Target, the bacterial UPF0434 protein DCL12_06650: MSLAPALKALLVCPLCKGEVDIREVDREIWCRADGLAFPIRDDIPVMLADEARTLTTDERLDRP

Starting nanobody (VHH), numbered sequentially along the chain: QWQLVESGGGLVQAGGSLRLSCTASGRTDSDYLNGWYRQTAGNEREWVAIITPGGVTWYADSVKGRFTISRDNAKNTVYLQMNSLKPEDTAVYYCARIRIRKGLGEFDPYWGQGTPVTVSS

Predicted starting complex, target first:
Amino acid sequence: MSLAPALKALLVCPLCKGEVDIREVDREIWCRADGLAFPIRDDIPVMLADEARTLTTDERLDRP
Amino acid sequence: QWQLVESGGGLVQAGGSLRLSCTASGRTDSDYLNGWYRQTAGNEREWVAIITPGGVTWYADSVKGRFTISRDNAKNTVYLQMNSLKPEDTAVYYCARIRIRKGLGEFDPYWGQGTPVTVSS
């Protein structure tokens, strides 16, 4: 299950405008620079900081 | 404010066809994607098909080759032609307009009321 490609092509972090990591298994979109995980609801990215989960240190650094 | 009205749903036997329509009222002068999503009980909506302002289309793997999204700009209407229907296609189908705030990273969906589709075996 994946996000529609038309939406993927438009994704940027709403704070820093940088590249994001699409976590299809987790149904989240991560901005590691800002430490935020944005949810996907109804197969639409919710790119709002006040809806985001804070990434753990391991997640931010891509550590297991 | 957009008001989206879906029509064309109903009961059809497996292997049959339906054509859904989605007509928007009001002005449509911003950039947006048109899409069809569907929802089964107890689940969030999932995307089915999207058409961009430039006419580029995308389909979920489960419907590729069977469904076709199209647009009639003069009628402000988007269509979903559904062929070779399967019982798994049973759902409430929603049209969506997704406003894109380029450079801001925001997606702002507007939904219709939904049109039920039942595919019997």

All structures and binding effects described here are computed predictions, not measurements.

## Trial 1: L33D

L33, in the binder's CDR1, rests against target L7. Replacing it with aspartate is predicted to impair binding severely, and the variant cannot be placed on the target with confidence. A charge probably sits poorly beside this helical leucine. The starting design remains the incumbent.

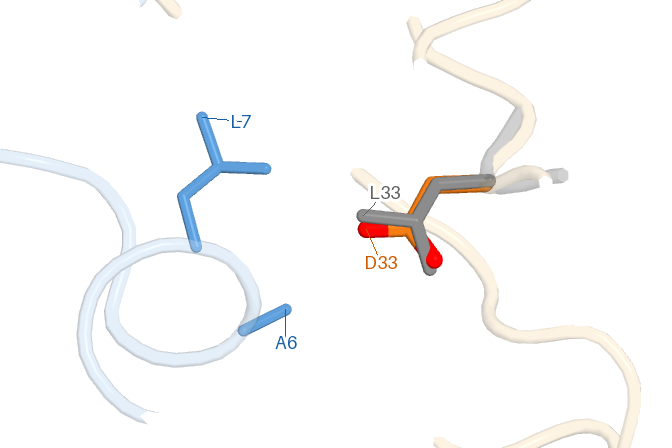
L33D laid onto the earlier design's pose, with the old side chain gray, the new one orange and target A6 and L7 blue. Here and below, any dashes link polar atoms that lie close in one sampled model; the description keeps to bonds found in a majority of the models.

## Trial 2: G105H

G105 in CDR3 only grazes target V12 and M47. Histidine here leaves predicted binding about the same and is not kept. H105 meets target V12 and K17, but binder G103 loses its backbone hydrogen bond to K17, so gain and loss may cancel.

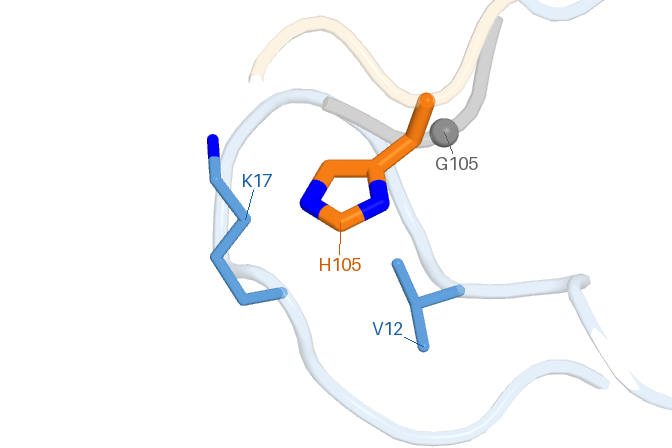
G105H beside target V12 and K17.

## Trial 3: G103T

Threonine replaces G103, the CDR3 residue with a backbone hydrogen bond to target K17. Predicted binding hardly changes, and the incumbent stays. The bond survives, and the added side chain finds no contact of its own.

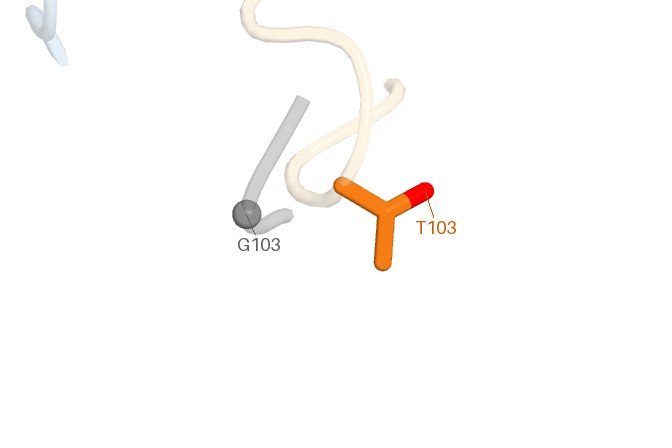
G103T, with no target residue near enough to draw.

## Trial 4: I100V/G103P/F107I

In CDR3, I100 touches target L10, G103 bonds to target K17, and F107 lies against target L7, L10, L11, P45 and M47. Together the replacements are predicted to impair binding greatly, and no reliable pose emerges. Two hydrophobic side chains shrink while proline constrains the loop, and any of these could be responsible.

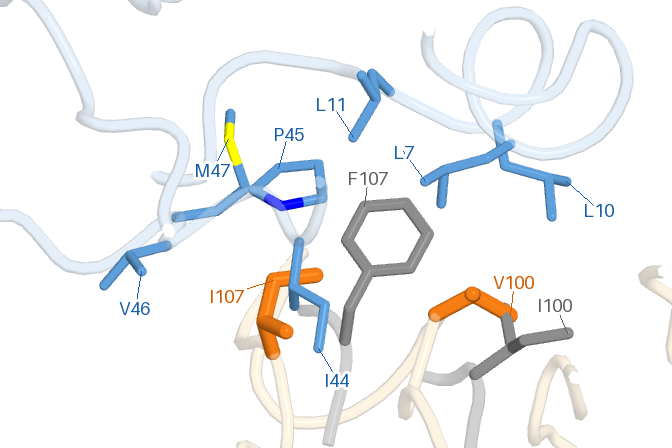
F107I and I100V near target L7, L10, L11, P45 and M47.

## Trial 5: E106Q

E106 in CDR3 makes only glancing contact with target L48. Glutamine is predicted to improve binding, and this variant becomes the incumbent. Q106 settles against L48, while binder W111 gains contact with target D42. A neutral amide is probably easier to hold beside leucine than a carboxylate, which pays more for losing water.

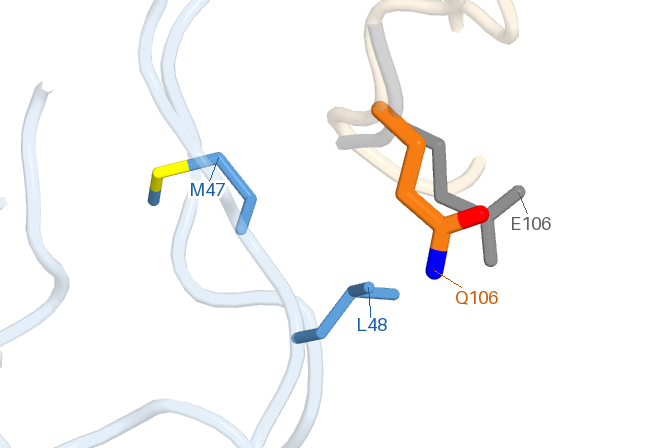
E106Q beside target M47 and L48.

## Trial 6: G103E/L104W/G105M

These CDR3 residues only brush the target: G103 at K17, L104 at P14, and G105 at V12 and M47. Replacing all three has little predicted effect on binding, and none is carried forward. M105 reaches target L10, L11, P14 and M47, but binder I98 loses target I44 and binder W111 loses target D42. The packing seems redistributed with no net gain.

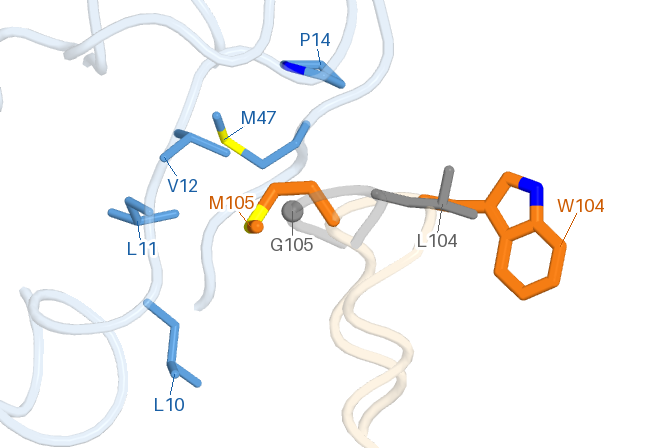
G105M and L104W near target L10, L11, V12, P14 and M47.

## Trial 7: G105H

With Q106 now beside it, G105 still skims target V12 and M47. Histidine in this setting is predicted to improve binding and joins E106Q in the incumbent. H105 holds no steady target contact, but binder Y37 gains target D43 and binder I98 gains target L7. The benefit may be indirect, through loop shape, and the contrast with trial 2 suggests that it depends on Q106.

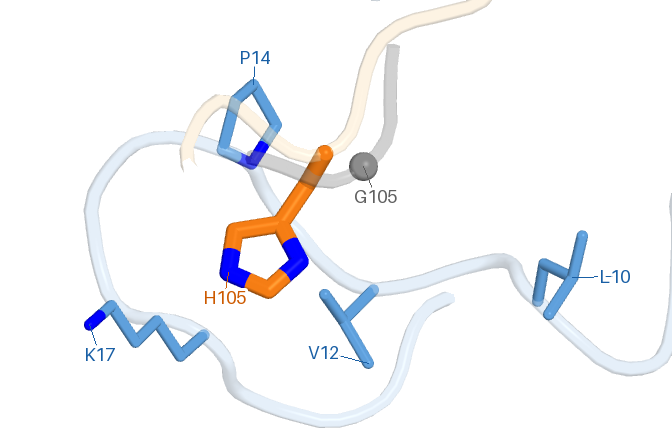
G105H near target L10, V12, P14 and K17.

## Trial 8: I98V/H105L/F107M

In CDR3, I98 touches target L7 and I44, H105 has no steady partner, and F107 covers the target's hydrophobic patch from L7 to M47. The combination is predicted to impair binding sharply, leaving the complex without a trustworthy model. A shorter side chain at 98 or the lost ring at 107 could loosen the fit, though neither is tested alone.

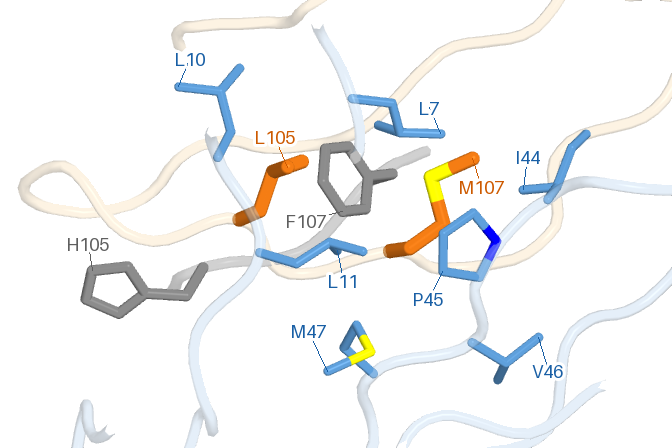
F107M and H105L near target L7, L10, L11, P45 and M47.

## Trial 9: G103Q

Glutamine replaces G103, which has no lasting target contact in the incumbent. Binding is predicted to stay about level, so glycine remains. Binder H105 gains target P14, but Q103 itself finds no partner, consistent with a tolerant position.

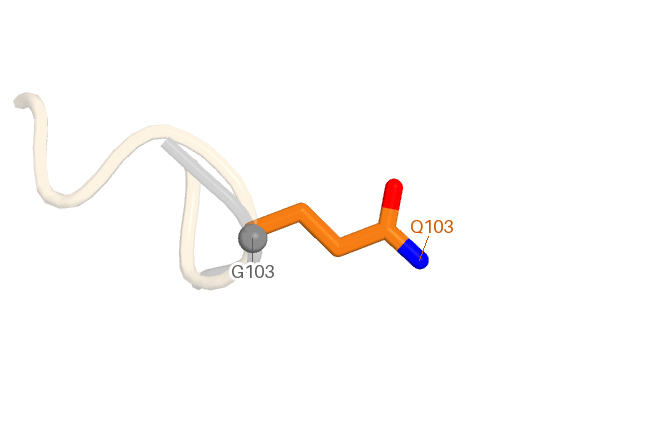
G103Q, with no target residue close enough to show.

## Trial 10: I50T

I50 in CDR2 sits against target A4. Threonine is predicted to impair binding heavily, and the variant's placement is uncertain. The smaller, more polar side chain may weaken hydrophobic packing, either against the target or within the binder's own surface.

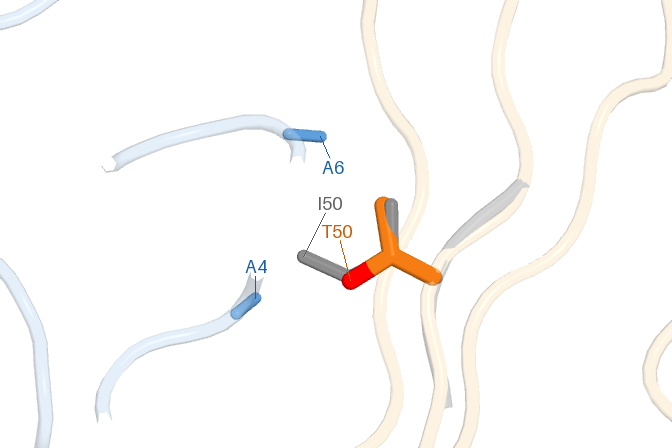
I50T laid onto the earlier design's pose, near target A4 and A6.

## Trial 11: I98Y

I98 in CDR3 spans target L7 and I44. With tyrosine there, a large impairment of binding is predicted, and no dependable pose is found. The long, rigid ring probably fits badly in a space that suits a compact aliphatic group.

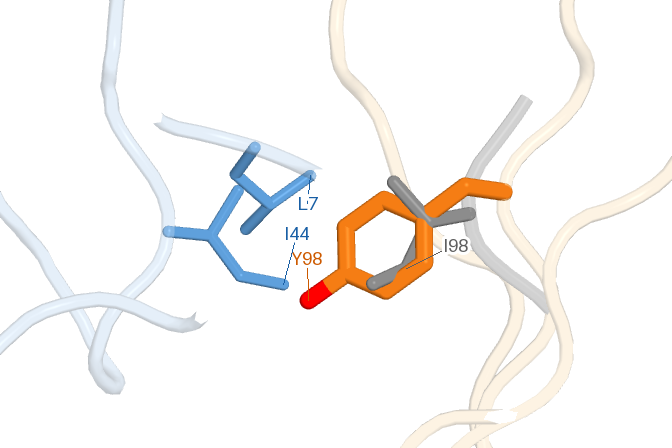
I98Y laid onto the earlier design's pose, near target L7 and I44.

## Trial 12: F107P

F107 in CDR3 contacts L7 and L10 in the target's helix and L11, P45 and M47 in its loops. Proline is predicted to impair binding drastically, with no confident arrangement of the two proteins. It probably cannot cover this broad hydrophobic patch, and it may also distort CDR3.

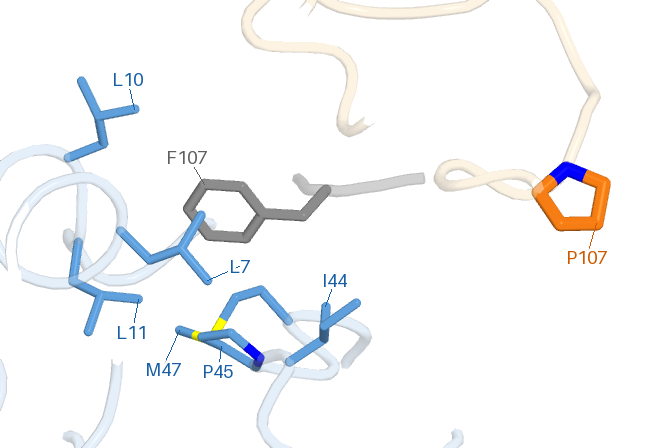
F107P laid onto the earlier design's pose, among target L7, L10, L11, I44, P45 and M47.

## Trial 13: L104V

L104 in CDR3 has no consistent contact with the target. Valine is predicted to impair binding and is dropped. V104 grazes target P14, and binder Q106 gains a hydrogen bond to the backbone of target M47. These contacts do not explain the loss, though branching close to the backbone may disturb the loop.

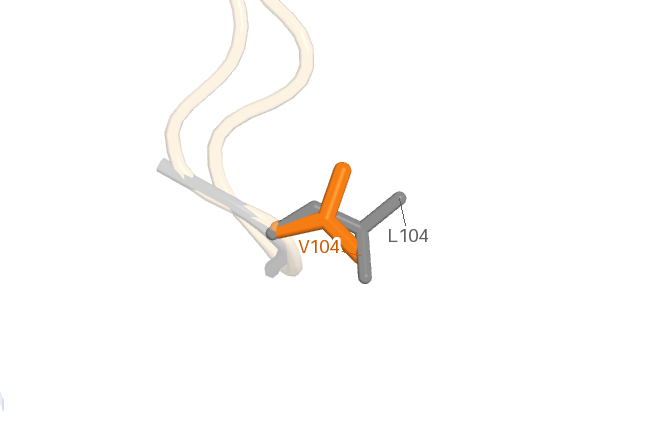
L104V, with no target residue within drawing range.

## Trial 14: T52D/K102R/G103Q

T52 in CDR2 and K102 and G103 in CDR3 all lack steady target contacts. The three replacements together are predicted to improve binding, and all enter the incumbent. R102 lightly touches target L10, while D52 and Q103 remain unengaged. Binder W58 gains target A6 and binder H105 gains target P14, but binder I50 loses target A4. A small shift in fit may account for the result. No single replacement can be credited, although G103Q alone makes little difference in trial 9.

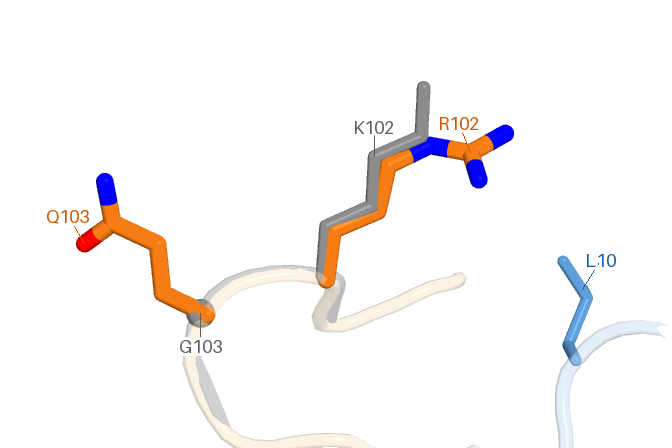
K102R and G103Q, shown with target L10.

## Trial 15: I98Y

In the new incumbent, I98 touches only target I44. Tyrosine is again predicted to impair binding severely. Y98 meets target L7 instead of I44, and binder L33, I50 and L104 gain contacts, while binder H105, Q106 and W111 lose target V12, M47 and D42, respectively. The ring seems to force a less favorable fit across the interface.

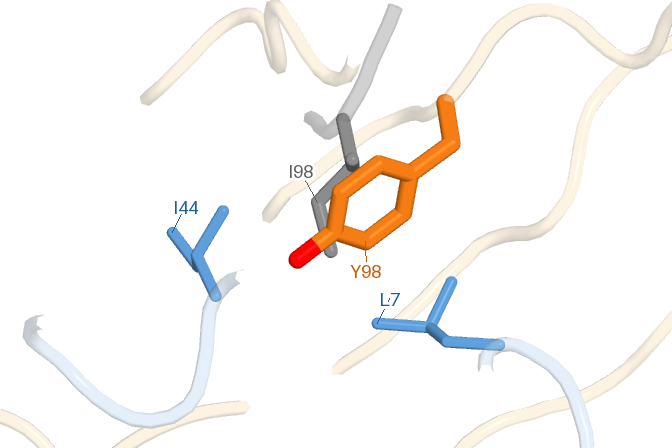
I98Y beside target L7 and I44.

## Trial 16: W58Y

W58 in CDR2 lies over P5 and A6 of the target's helix. Tyrosine leaves predicted binding essentially unchanged, so W58 stays. Y58 keeps both contacts, suggesting that either ring can serve, although binder E44 loses its salt bridge with target R27.

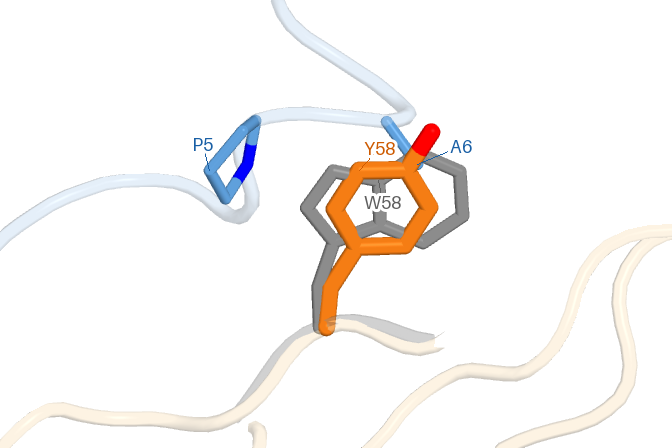
W58Y beside target P5 and A6.

## Trial 17: I98W

Tryptophan replaces I98, which leans on target I44. This is predicted to impair binding greatly. W98 reaches both target L7 and I44, and binder I50 and L104 gain contacts. However, binder R45 loses its salt bridge with target D42, and binder I100 and H105 lose target L10 and V12, respectively. As with tyrosine, the extra bulk probably displaces useful interactions elsewhere.

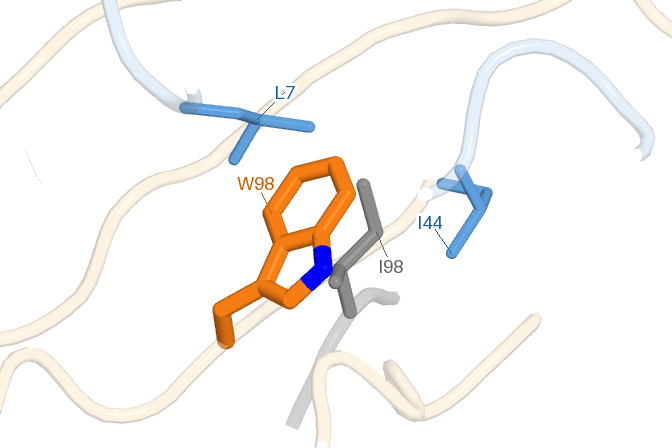
I98W beside target L7 and I44.

## What the predictions favor

The best design in the series comes from trial 14. It carries T52D/K102R/G103Q/G105H/E106Q and is predicted to bind far better than the start, with a confidently modelled interface.

Final design: QWQLVESGGGLVQAGGSLRLSCTASGRTDSDYLNGWYRQTAGNEREWVAIIDPGGVTWYADSVKGRFTISRDNAKNTVYLQMNSLKPEDTAVYYCARIRIRRQLHQFDPYWGQGTPVTVSS

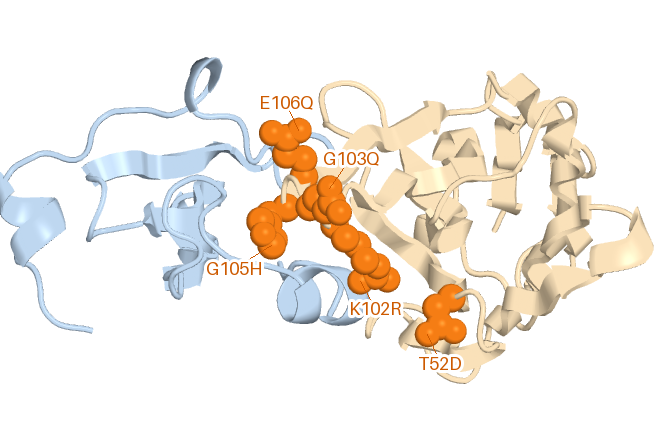
The final complex, with the target pale blue, the binder pale orange and the side chains that differ from the start as orange spheres.

The predictions favor a closely fitted hydrophobic center in CDR3. Binder F107 covers target L7, L10, L11, P45 and M47, with binder I100 also on L10. The compact I98 joins binder Y37, P109 and W111 around target I44. In CDR2, either tryptophan or tyrosine at 58 suits target P5 and A6.

The framework adds polar contacts that no trial tests directly. Binder R45 forms a salt bridge with target D42. Binder E44 forms one with target R27 and hydrogen-bonds to the D42 backbone, despite their like charges. Binder W47 covers target L3, A4 and P5 and makes a backbone hydrogen bond to target D43.

Around the center, the models prefer neutral glutamine at binder 106, against target M47 and L48, together with histidine at 105, against target V12, P14 and K17. Binder 103 accepts several polar side chains, and D52 and R102 are supported only as a set with Q103. The predictions argue against aspartate at binder 33, threonine at 50, aromatic bulk at 98, valine at 104 and giving up the aromatic ring at 107.